The target is an N-acyltransferase protein.

Target sequence: MFVRLALEEDTDAIIELARMNCEISTPHLTFSPEKVRETVQSYLEYASPTMFVVEHNREVIGLLVATINEYRHADGLYTTSEVIFVKPAYHGSRAAILLVRELIRWSERLGAIEITGGNDNRYKSERTAKFLEHFGFEQVGFFMRRTM

Starting minibinder sequence: MTKEEKLDEYLELFYRVILEPEKYKATDAMKDRFMELGFAVSGRNGDMTAEDLERIDETVAEMIKEAEQ

All structures and binding effects described here are computed estimates, which only experiment could confirm.

With D57Q introduced, the binder's predicted affinity falls far below that of the starting design, which remains the current lead. Binder D57, in helix 3, forms a salt bridge with target R94, packs against M1 and R94, and hydrogen-bonds with M1 and H56. The variant cannot be placed reliably on the target, probably because neutral glutamine cannot keep the charge pair.

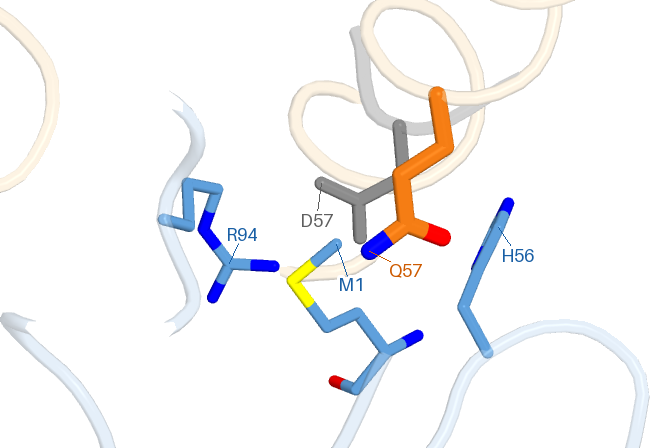
D57Q is laid onto the earlier pose, with the old side chain gray, the new one orange and target M1, H56 and R94 blue. Only one of the repeated predictions is pictured each time, with dashes for its possible hydrogen bonds; the text follows the consensus of the predictions, so the two can differ.

The D57Y variant is predicted to be a much weaker binder than the current lead. Tyrosine also removes the charge facing target R94, while adding a bulky ring, and no dependable complex emerges. Similar results from such different neutral residues suggest that the carboxylate matters.

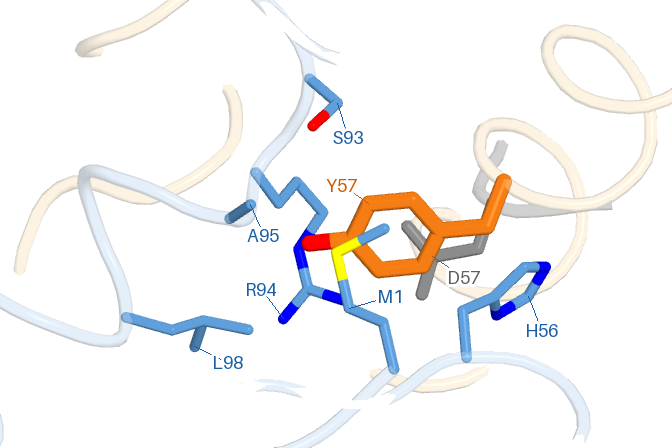
D57Y is overlaid on the earlier pose near target M1, H56 and R94.

Carrying L53V, the modelled complex appears far less stable than the current lead. Binder L53, also in helix 3, rests against target R94. The variant's binding mode is uncertain, but valine may be too short to reach the arginine, and its β-branching is less suited to a helix.

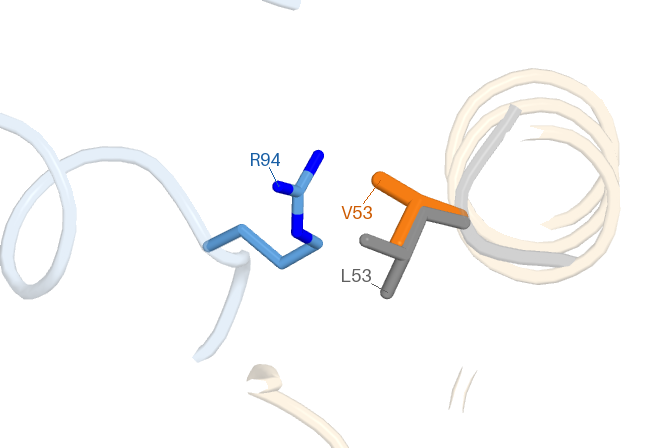
L53V is overlaid on the earlier pose beside target R94.

With Y10S+D32W+F34Y in place, predicted binding falls sharply. In the lead, binder Y10 hydrogen-bonds to the backbone of target G92, binder F34 lies against that glycine, and binder D32 forms salt bridges with target R127 and K130. Serine shortens the reach, tryptophan removes a charge and tyrosine adds a hydroxyl. No clear pose results, and the blame cannot be divided.

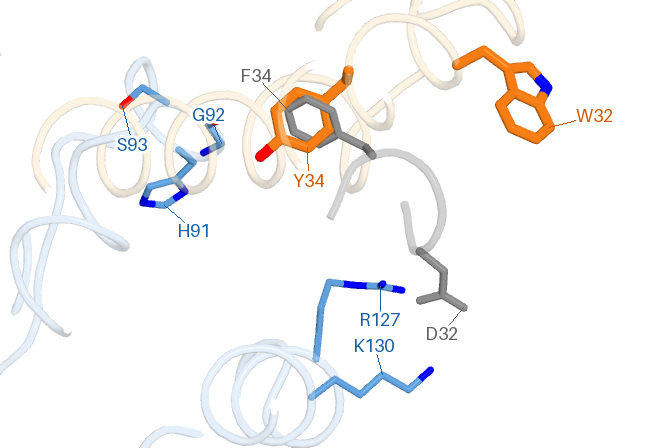
D32W and F34Y are overlaid on the earlier pose near target G92, R127 and K130.

The F14H variant is expected to bind the target far worse. Binder F14, in helix 1, covers target G92, a loop residue whose lack of a side chain lets a ring approach closely. The variant finds no settled position, perhaps because histidine is smaller and more polar.

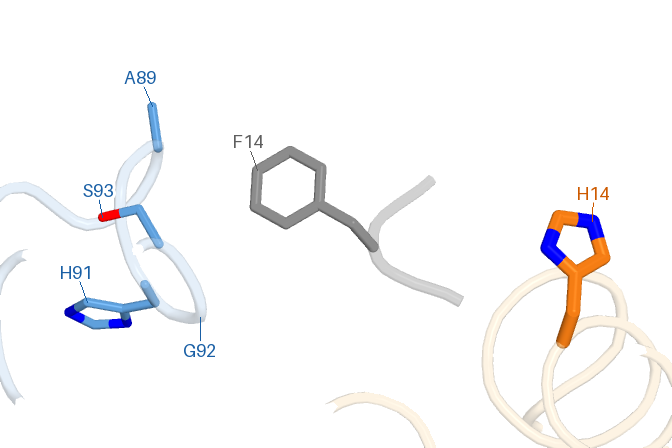
F14H is overlaid on the earlier pose near target H91, G92 and S93.

With K31N introduced, computed affinity drops steeply. Binder K31, in helix 2, packs against target R127. Since both are positive, the contact presumably uses lysine's long hydrocarbon stem, which asparagine lacks. The variant's geometry is too uncertain to check this.

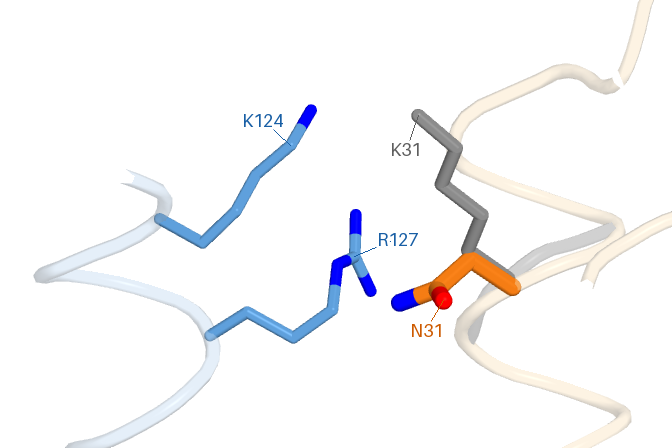
K31N is overlaid on the earlier pose near target K124 and R127.

The I18Q variant is predicted to be a much stronger binder than the current lead. Binder I18, in helix 1, lies against target H91. Glutamine keeps that contact and adds a hydrogen bond to the backbone of target P88, while binder F14 gains contact with target S93. The amide probably helps by anchoring the helix to a backbone carbonyl, which isoleucine cannot do. This variant becomes the current lead.

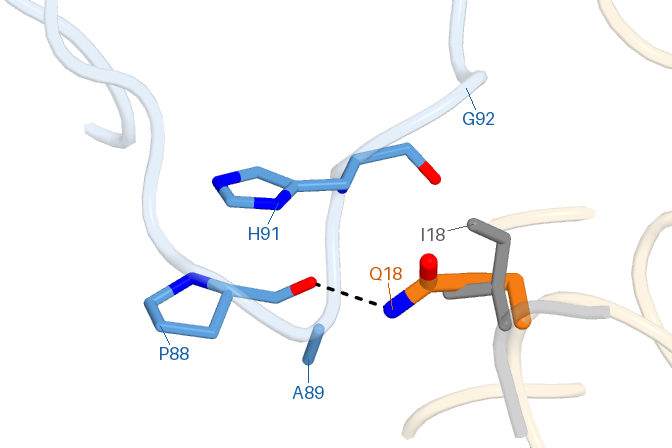
I18Q is shown with target P88, A89, H91 and G92.

Carrying F39H+L53W+I64M, the modelled complex appears much less stable than the current lead. Binder F39 sits among target I97, F131, H134 and F135, binder L53 meets target R94, and binder I64 meets target A89 and Y90. Polar histidine may suit the largely hydrophobic site of F39 poorly, but there is no trustworthy pose, and any of these substitutions could contribute.

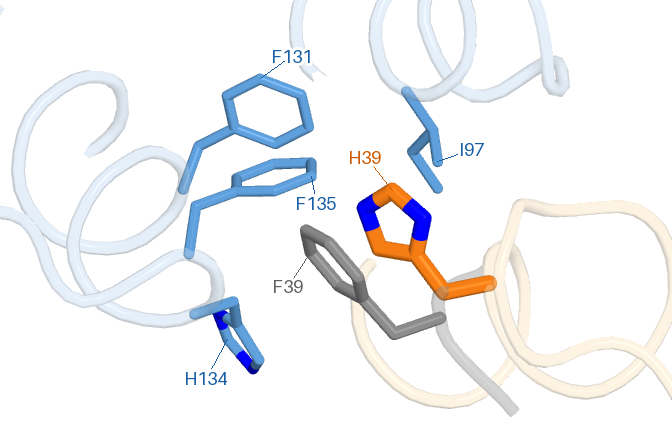
F39H is overlaid on the earlier pose among target I97, F131, H134 and F135.

With D28V in place, predicted binding falls a long way. Binder D28 forms a salt bridge with target R127 in the starting design but only grazes it in the current lead, and the variant has no reliable placement. The contacts do not explain so large a loss.

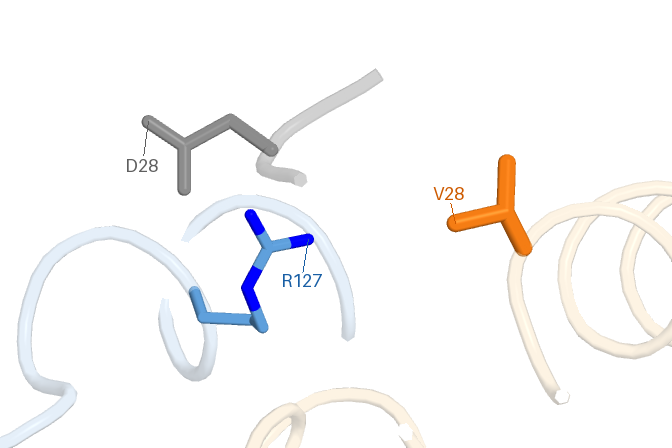
D28V is overlaid on the earlier pose beside target R127.

The F14T+D28Y+D57Q variant is expected to bind far worse. It removes the ring covering target G92 and S93, the acid near target R127 and the charge paired with target R94, leaving no well-defined complex. D57Q alone is very damaging in the starting design and may suffice here.

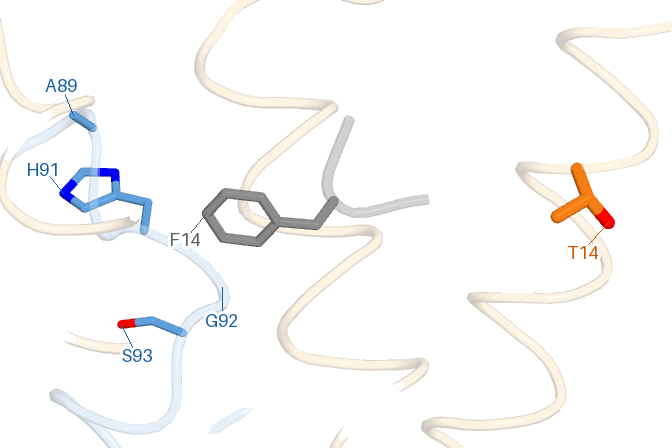
F14T is overlaid on the earlier pose near target H91, G92 and S93.

With Q18V introduced, predicted affinity falls sharply. Valine's side chain cannot make glutamine's hydrogen bond to the target P88 backbone and has less reach toward H91. Although its contacts are unresolved, it ranks far below glutamine as isoleucine does, suggesting a preference for a longer, polar residue.

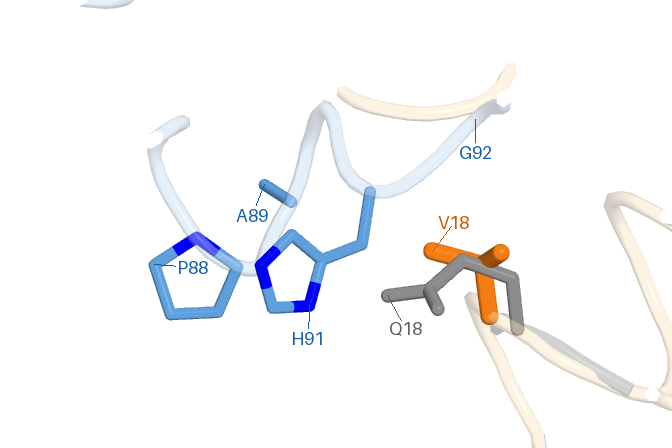
Q18V is shown with target P88, A89, H91 and G92.

The F34H variant is about equal to the current lead in predicted binding. Histidine preserves phenylalanine's packing against target G92 and adds a hydrogen bond to its backbone. Binder S42 also gains a hydrogen bond to target R94, and binder V60 a contact with target Y90. The cost of shielding a polar ring from water may offset these gains. The substitution is not carried forward.

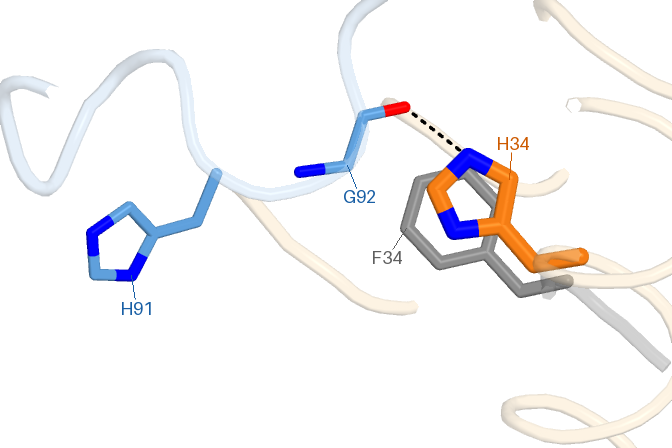
F34H is shown with target H91 and G92.

Carrying L53F, the modelled complex appears about as stable as the current lead. Phenylalanine lies against target R94 just as leucine does. Together with L53V, this suggests that the position needs enough nonpolar reach to meet the arginine and gains little from more. The lead keeps leucine.

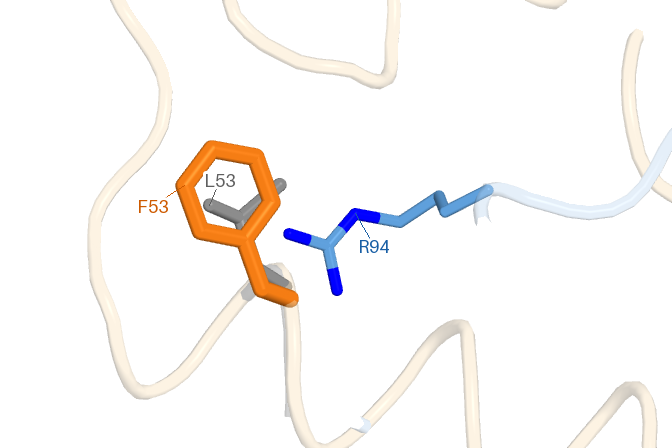
L53F is shown beside target R94.

With F39I+D57R+E58N in place, computed binding drops steeply. The binder loses the ring that meets target I97, F131, H134 and F135, sets a positive charge opposite target R94, and replaces the glutamate that hydrogen-bonds to target N57. Charge repulsion is a plausible cause, but the pose is uncertain and the effects cannot be separated.

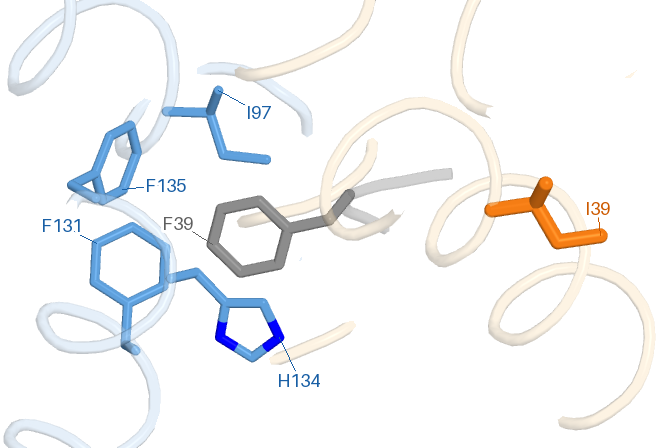
F39I is overlaid on the earlier pose among target I97, F131, H134 and F135.

The F39Y variant is predicted to bind the target much worse. Tyrosine adds only a hydroxyl to the ring lodged among target I97, F131, H134 and F135, yet no convincing complex forms. The site may lack either room or a hydrogen-bond partner for that group.

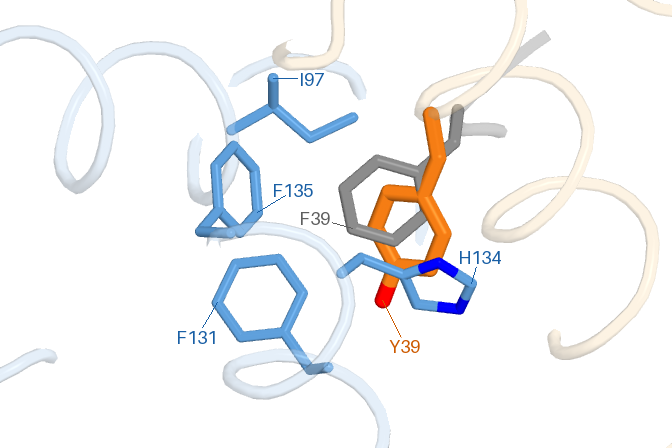
F39Y is shown among target I97, F131, H134 and F135.

With D28W+D32E+E58N introduced, expected affinity falls greatly. In the lead, binder D28 brushes target R127, binder D32 pairs with target R127 and K130, and binder E58 hydrogen-bonds to target N57. Added bulk, a longer acid or lost negative charge could each be responsible, and the variant gives no firm structure to examine.

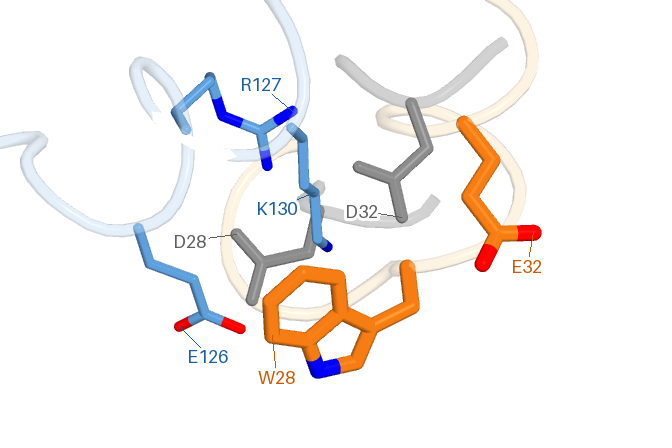
D28W and D32E are overlaid on the earlier pose near target E126, R127 and K130.

The M35W variant is predicted to be a far weaker binder than the current lead. Binder M35, in helix 2, fits against target R127, K130, F131 and H134, whereas tryptophan reaches only R127. Binder K31 also loses its contact with R127, and binder D32 its salt bridge with K130. The rigid ring apparently cannot follow a surface that flexible methionine fits, and it unsettles its neighbours.

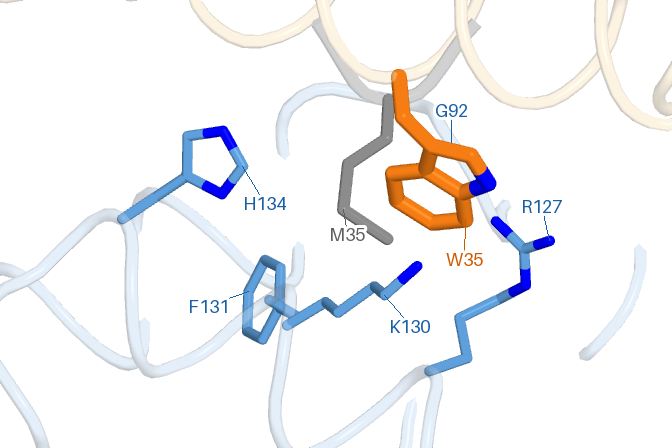
M35W is shown with target R127, K130, F131 and H134.

Carrying G38L, the modelled complex appears more stable than the current lead. Binder G38, in helix 2, scarcely reaches target I97, while leucine packs against G92, S93 and I97. Hydrogen bonds from binder E36 to target H134 and from the binder D57 backbone to target H56 are lost. Filling the gap with a helix-favoring, nonpolar residue seems to outweigh this. G38L joins I18Q in the current lead.

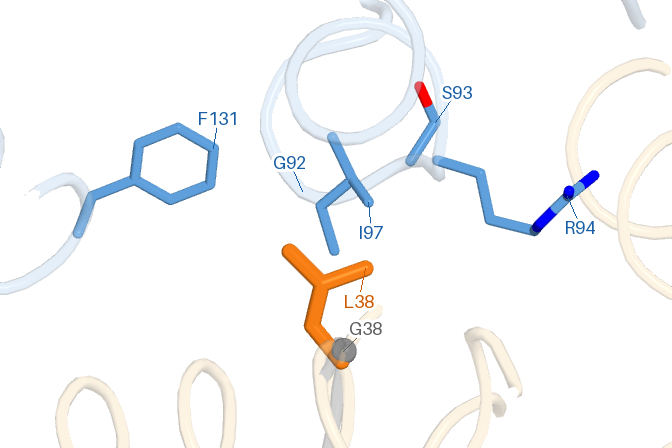
G38L is shown with target G92, S93, R94 and I97.

With L7I+G43D+E58D in place, predicted binding rises. Binder E58 only skims target H56 in the current lead, whereas the shorter D58 hydrogen-bonds to it, and the binder D57 backbone regains its bond to H56. Binder loop residue 43 stays at the fringe of target R101 as either glycine or aspartate, though the acid may complement that arginine, and binder R44 now packs against it. Binder residue 7 has no consistent target contact before or after. No single substitution can be credited, and all are carried forward.

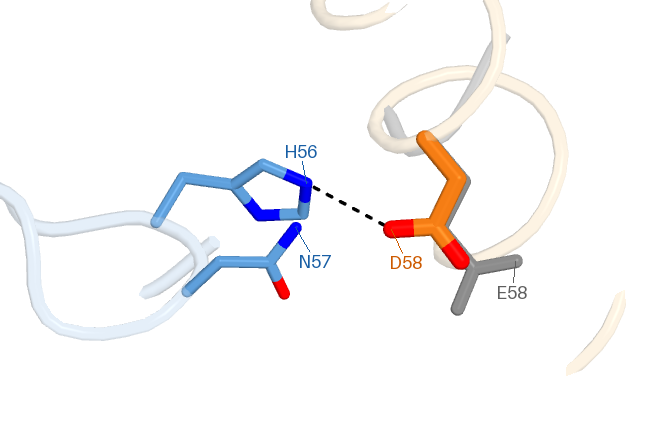
E58D is shown with target H56 and N57.

The best design overall carries L7I+I18Q+G38L+G43D+E58D. It is predicted to bind far better than the starting design, through a confidently modelled interface.

Final sequence: MTKEEKIDEYLELFYRVQLEPEKYKATDAMKDRFMELLFAVSDRNGDMTAEDLERIDDTVAEMIKEAEQ

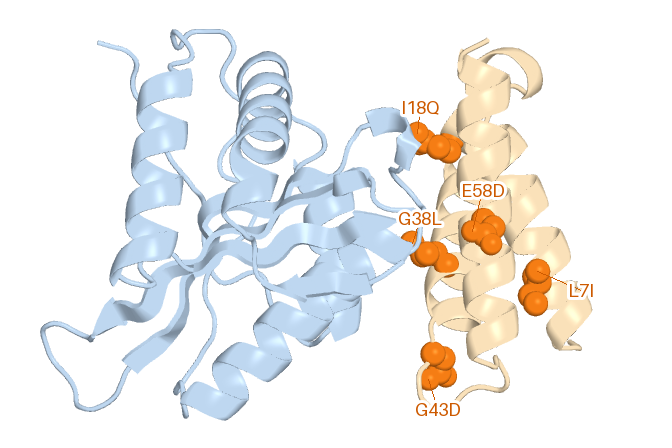
The final complex is shown with the target pale blue, the binder pale orange and the side chains that differ from the start as orange spheres.

The predictions favor a binder that surrounds the target's H91–S93 loop with close packing and bonds to the backbone in and near it. Binder Y10 and Q18 supply the hydrogen bonds, F14 and F34 supply rings, and L38 fills the space toward target I97. Histidine is tolerated at position 34 but not at 14. Against the target's R127–F135 stretch, they favor a long side chain at binder position 31, flexible methionine at 35 and phenylalanine at 39, with aspartate retained at 28 and 32, although 32 is never varied alone.

In helix 3, the preferred arrangement sets an acid at 57 and leucine or phenylalanine at 53 against target R94. Binder D58 bonds to target H56, and nonpolar binder V60 and I64 cover target Y90, though their separate contributions are untested. The predictions argue against removing the charge at 57, placing valine at 18, 28 or 53, shortening 31 to asparagine, putting tryptophan at 35 or adding a hydroxyl at 39.